# Designing an antibody against a Pseudomonas thioredoxin domain-containing protein

The target sequence, possibly a single domain of the protein: MSVITIDDETFTVEVHQSKIPVVLAFISDNKASGRMKDVLDELAQDLGGKVKVAQKKFEATGMLEKNYDVQSAPTTLLIQTETVVGQYSSDWFKNKIESSLNL

The starting antibody Fv, with residues numbered sequentially along each chain: VH: EVQLVESGAEVKKPGASVKVSCKASGYTFTNHFIHWVRQAPGQRLEWMGWILPYNGNTKYSQKFQDRVTITRDTSASTAYMELSSLRSEDTAIYYCARGLPFFVISLNGRSLANFHYWGQGTLVTVSS VL: QSALTQPASVSGSPGQSITISCTGTSSDVGNLDYVSWFQQHPGKAPKLMLYDVSNRPSGVSSRFSGSKSGNTASLTISGLQAEDEADYYCSSEASDNGRVFGGGTKLTVL

A model of the two together, with the target as the first chain:
């Protein structure tokens, strides 16, 4: 699986309607965002099929940034949907992702 | 353009009830907690309770739990706070505020803003 | 319900720095890792200045900074300006998932 790029127009299909949890990173041109993109590539390889990995260009006035109250880049969220309740716990995803991020 | 717009000022007599509305726009109403906070003249901010509009679940401050009811109408993107058995000490400005998103966990040590957006406040005056 | 203690007032001159403290006073006060700071001008709703100790929302001046040590959180305002004159409130999560607000601090700019 590879990291997908989303925007305000594709969010509903790619995130809200996702059948699996979504790791969404808000990204800019800074060095920390560059390191986060590398981590996202590793997560997509390690957790492909269990989580969708996506990125969005950070825009302070963007609809998604306001919807989730994202204030800066990089910011990485685990977005869960009610459709995945019971398949894997949020603790399971958090532990797996934190292990991949060396947290 | 996230906005919380509250209903207009109210004048009530002791023993009555008041229902304040909070209409949300500019975001997905069902995904964020909504809190109610009041402030009596010259007094501190006082938390009253929250609602999760997604499922209607609530939590109330122990001080208010016997008199407050928080509800929502998801089709109108509106939360409501009703306070019953009003007393003169209930004279205050009543605010709604947007809380944290429910289905979201921050992963890189950055947290999301909480109480970033507030309604303009609704003055409720209780006088005999 | 409040177990957050703030000084009643602080003052400073334009260009100076000031610090407002917020101290948890009981074991059932929430984790100060989630303390927020609000500025309130008369007749206005509170404005979020800092959240989770030290994070600034977009559009808040870097003159506002936050820290914590032990059971005390601090708001520091550098380069004081007349517009900083307001009431300031700290807030944290309570152990029962509610919110606790401090008593507020009136900042006067002389």

The site centred on a target strand, Thr75 to Ile79, against which the heavy-chain CDR-H3 loop formed backbone hydrogen bonds and buried hydrophobic side chains. Beyond the strand lay target Gln80 to Glu82, while CDR-H1 and the base of CDR-H3 met a helix end and loop at target Lys66 to Asp69. All structures and outcomes here were computed, and none was tested experimentally.

## The strand and its polar borders

Round 1 made heavy-chain F103N. Phe103 had rested against target Gln80 and shared a backbone hydrogen bond with it. Predicted binding after F103N was much stronger, and the variant became the working design. Asn103 kept those contacts and added hydrogen bonds to target Gln80, Thr81 and the Glu82 backbone. An amide, which both donates and accepts hydrogen bonds, probably suited this polar turn better than a phenyl ring.

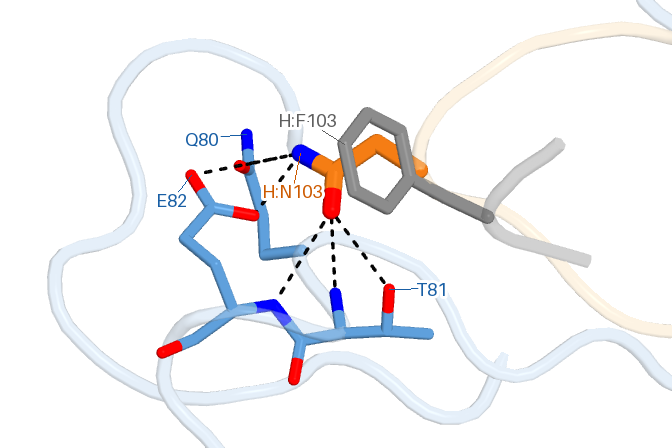
Heavy-chain F103N beside target Gln80, Thr81 and Glu82, with the old side chain gray, the new one orange and target residues blue. Dashes in these pictures mark polar contacts in a single prediction; a bond that most other predictions lack is treated as absent in the text.

Round 2 tried heavy-chain R98I. Arg98 had hydrogen-bonded to the target Lys66 backbone and formed a salt bridge with target Asp69. According to the model, R98I likely diminished binding greatly. The antibody could no longer be placed with confidence, plausibly because isoleucine can make neither polar interaction.

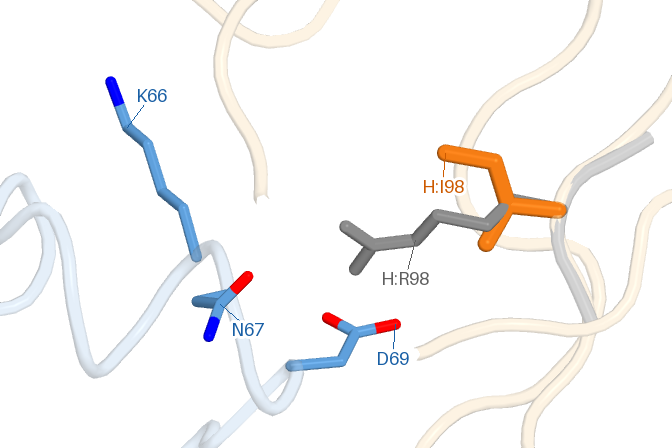
Heavy-chain R98I, laid onto the earlier pose, with target Lys66, Asn67 and Asp69.

In round 3, heavy-chain H32L replaced a histidine that hydrogen-bonded to the target Asn67 backbone. The prediction marked it as probably a much worse binder. No reliable pose emerged, suggesting that a nonpolar side chain fitted poorly beside this exposed backbone.

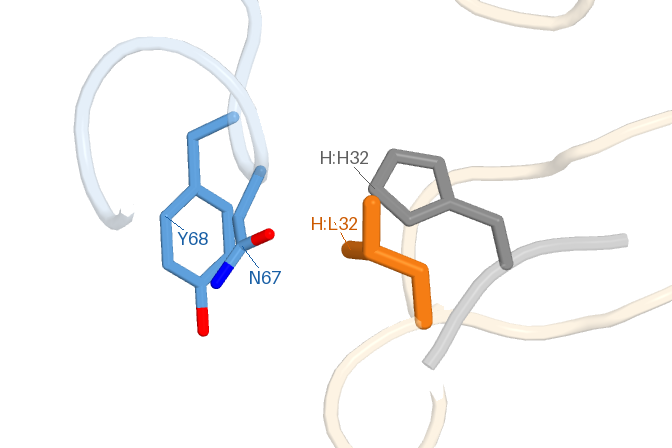
Heavy-chain H32L with target Asn67 and Tyr68.

Round 4 tested heavy-chain V104M, where the valine nestled against target Tyr68, Leu77 and Ile79. For this variant, predicted affinity declined steeply. The binding geometry again became uncertain. Methionine is also hydrophobic, so its extra length or lack of branching may have been the problem.

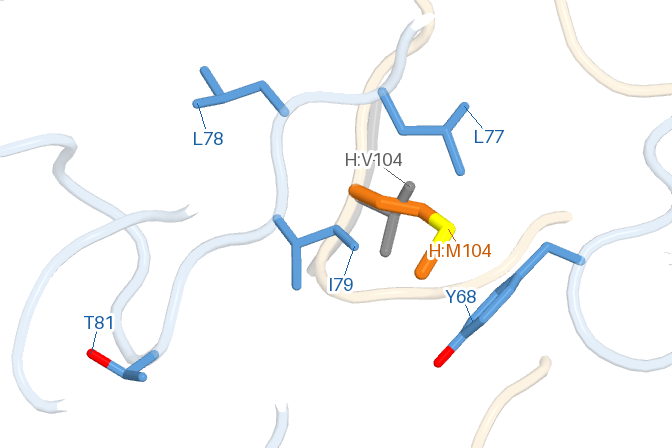
Heavy-chain V104M with target Tyr68, Leu77, Leu78, Ile79 and Thr81.

Round 5 returned to the histidine bonded to the target Asn67 backbone, with heavy-chain H32N. Binding was computed to be much stronger, and the substitution joined the working design. Asn32 itself only grazed target Asn67, but heavy-chain Asn31 now engaged that residue and heavy-chain Tyr27 met target Lys66. Some contacts disappeared, including the salt bridge from heavy-chain Arg98. A smaller residue that remained polar, unlike leucine, may have let CDR-H1 settle against the helix.

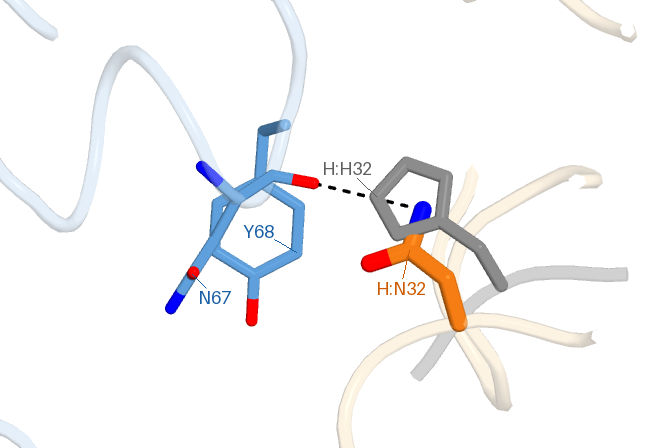
Heavy-chain H32N with target Asn67 and Tyr68.

## The helix end and the hydrophobic patch

Round 6 made heavy-chain Y27R, replacing the ring that lay against target Lys66. The model indicated that Y27R likely weakened binding considerably. Arg27 touched target Met63 instead, and heavy-chain Thr28 and Asn31 lost contacts with target Asn67. The ring may have been holding CDR-H1 in position.

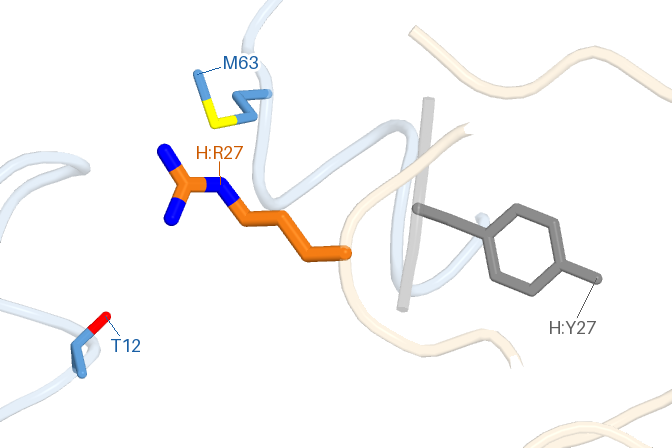
Heavy-chain Y27R with target Thr12 and Met63, the old binder laid onto the new pose.

Round 7 tried heavy-chain L107S. Leu107 had sat among target Val23, Thr76, Leu77, Leu78, Phe93 and Ile97, with a backbone hydrogen bond to Thr76. The variant was predicted to be a far poorer binder. Ser107 made only glancing contacts, and packing elsewhere loosened. Serine was presumably too small and polar to fill this hydrophobic pocket.

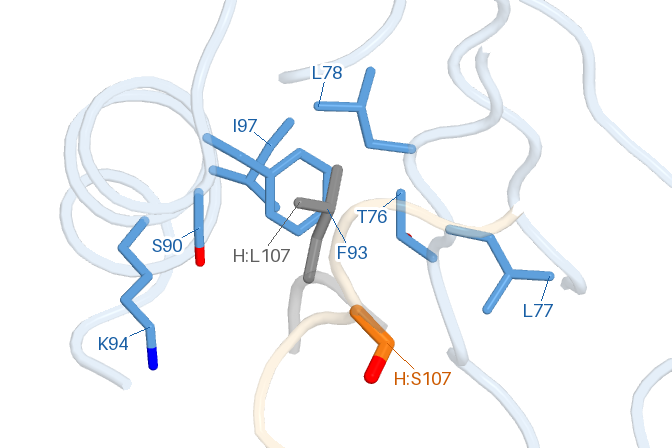
Heavy-chain L107S with target Thr76 to Leu78, Ser90, Phe93, Lys94 and Ile97.

In round 8, heavy-chain Y27S put a small side chain in place of the tyrosine on target Lys66. Its modelled affinity fell sharply. Ser27 touched target Asn67, while heavy-chain Asn31 lost contacts with target Asn67 and Tyr68. Since a long charged residue and a short neutral one both disturbed Asn31, the aromatic ring probably supported its neighbours.

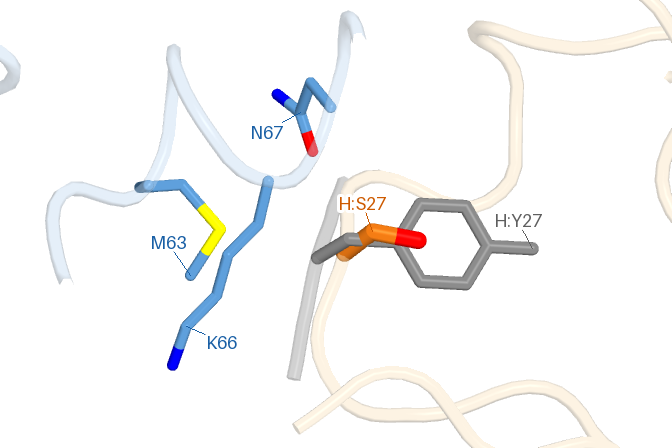
Heavy-chain Y27S with target Met63, Lys66 and Asn67.

## Around the Asp69 loop and beyond

Round 9 tested light-chain Y51F, at a framework position with no persistent target contact. Predicted binding was about the same, and the working design kept its tyrosine. Phe51 also stayed clear of the target, so the missing hydroxyl apparently mattered little.

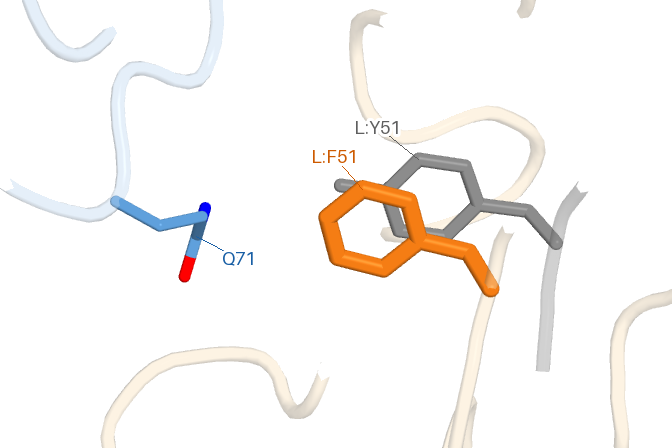
Light-chain Y51F with target Gln71.

Round 10 made heavy-chain Y117R, where the tyrosine only brushed target Asp69. By the model's account, Y117R likely reduced binding substantially. Heavy-chain Arg117 and Arg98 both formed salt bridges with target Asp69, but heavy-chain Tyr27 and Asn31 lost contacts with the helix. The charge pairing seemingly did not repay the disruption of CDR-H1.

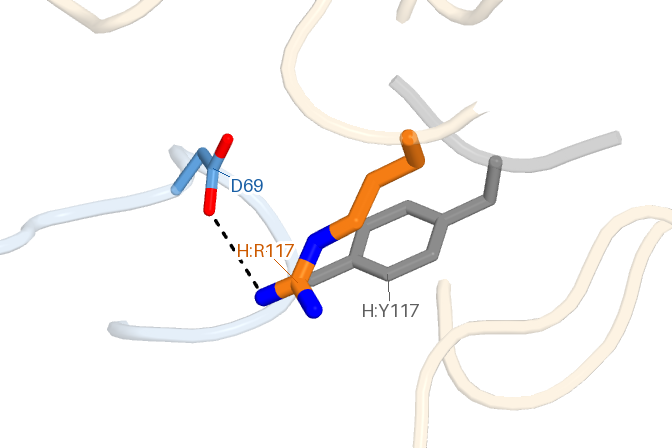
Heavy-chain Y117R with target Asp69.

Round 11 combined heavy-chain Y27E+A113T. Tyr27 had leaned on target Lys66, and Ala113 had scarcely reached target Asp69. The pair was computed to be probably a much worse binder. Glu27 moved to target Phe11, Thr12 and His16, Thr113 pressed against target Asp69, and heavy-chain Thr28 lost its hydrogen bonds to target Asn67. This fitted the earlier replacements of Tyr27, although the two effects could not be separated.

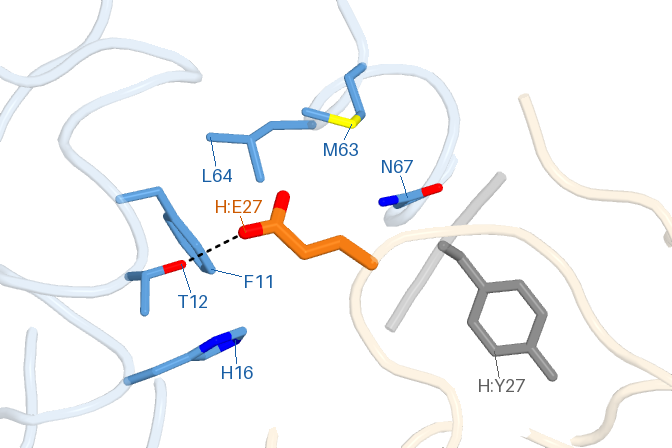
Heavy-chain Y27E with target Phe11, Thr12, His16, Met63, Leu64 and Asn67, the old binder laid onto the new pose.

Round 12 paired heavy-chain R98K+L107N. Arg98 had bonded to the target Lys66 backbone, and Leu107 had filled the hydrophobic pocket. Expected affinity declined markedly. The pose shifted: Lys98 formed a salt bridge with target Asp69, while Asn107 kept the backbone bond but packed only against target Thr76 and Ile97. Lost hydrophobic burial was a plausible cause, as with serine, though the lysine may have contributed.

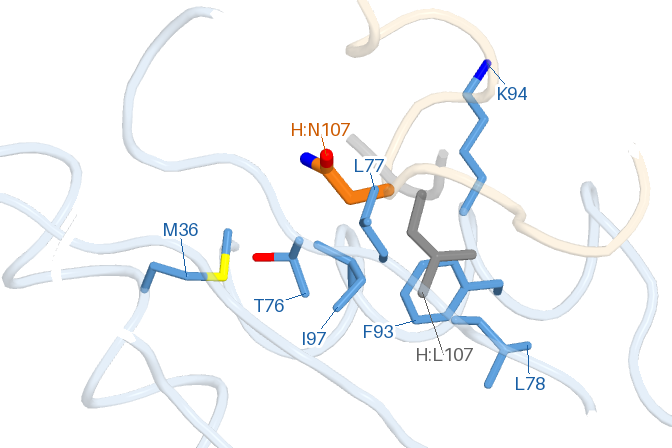
Heavy-chain L107N with target Met36, Thr76 to Leu78, Phe93, Lys94 and Ile97.

## Along CDR-H3

Round 13 introduced heavy-chain F102Y+R110P. Phe102 had lightly touched target Glu82, as Arg110 had target Ser72. Predicted binding was stronger, and both substitutions entered the working design. Tyr102 hydrogen-bonded to target Glu82, whereas Pro110 had no lasting target contact. The new hydroxyl may have helped, or proline may have stiffened the loop, but neither was tested alone.

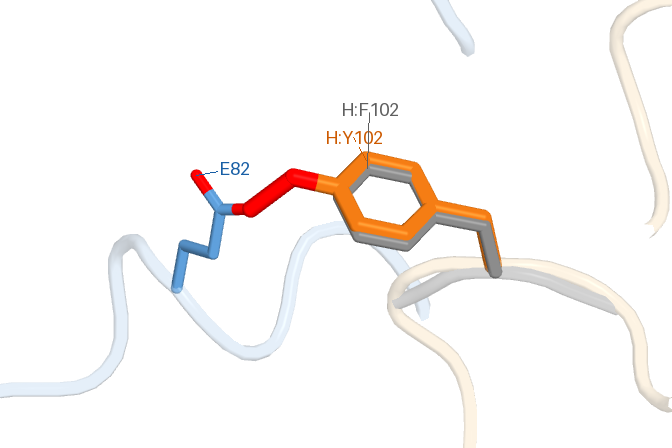
Heavy-chain F102Y with target Glu82.

Round 14 tried heavy-chain N108K. Asn108 had fitted against target Met36 and Ile97 and shared a backbone hydrogen bond with target Thr76. The model suggested that N108K likely diminished binding greatly. The pose moved, Lys108 only skimmed target Met36 and Thr76, and heavy-chain Tyr102 and Asn103 lost hydrogen bonds at the strand's other end. A long, charged side chain probably could not be accommodated in this largely nonpolar spot.

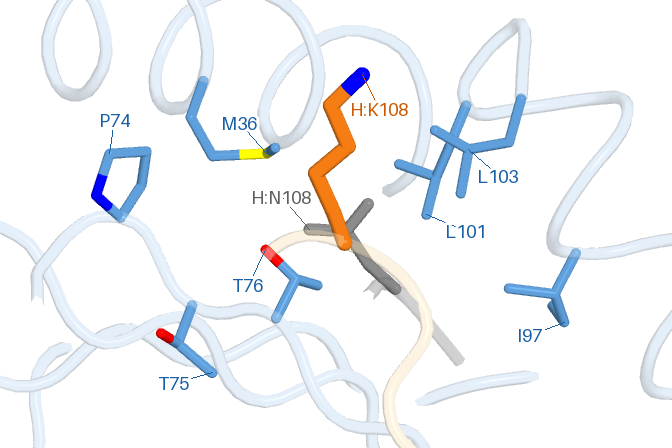
Heavy-chain N108K with target Met36, Pro74 to Thr76, Ile97, Leu101 and Leu103.

## What the target wants

The best design came from round 13 and carried heavy-chain H32N+F102Y+F103N+R110P: VH: EVQLVESGAEVKKPGASVKVSCKASGYTFTNNFIHWVRQAPGQRLEWMGWILPYNGNTKYSQKFQDRVTITRDTSASTAYMELSSLRSEDTAIYYCARGLPYNVISLNGPSLANFHYWGQGTLVTVSS VL: QSALTQPASVSGSPGQSITISCTGTSSDVGNLDYVSWFQQHPGKAPKLMLYDVSNRPSGVSSRFSGSKSGNTASLTISGLQAEDEADYYCSSEASDNGRVFGGGTKLTVL

It had a confidently modelled interface and was predicted to bind far better than the starting antibody.

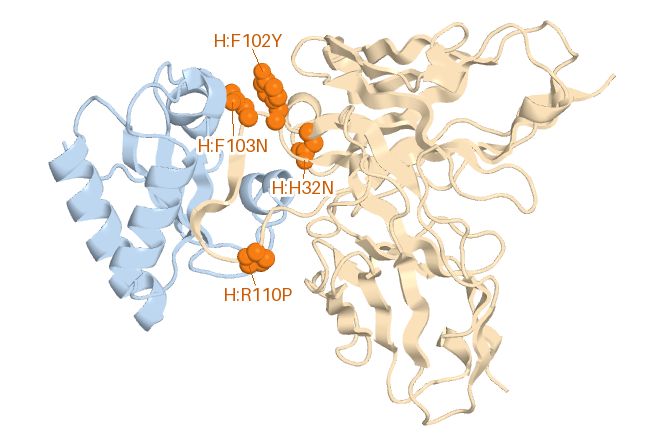
The final complex, with the target pale blue, the binder pale orange and side chains that differ from the start as orange spheres.

The predictions favored a CDR-H3 paired with the target strand, with heavy-chain Val104 as a compact hydrophobic contact, Leu107 filling the pocket and a small neutral Asn108 beside it. At target Gln80 to Glu82 they favored hydrogen-bonding side chains: heavy-chain Asn103 and, less certainly, Tyr102. At target Lys66 to Tyr68 they favored an aromatic residue at heavy-chain position 27, a small polar one at 32 and arginine at 98.

They disfavored nonpolar replacements at heavy-chain positions 32 and 98, polar ones at 107, longer side chains at 104 and 108, and loss of the ring at 27. Salt bridges to target Asp69 did not guarantee better predicted binding, and every variant that gained one while loosening CDR-H1 fared much worse.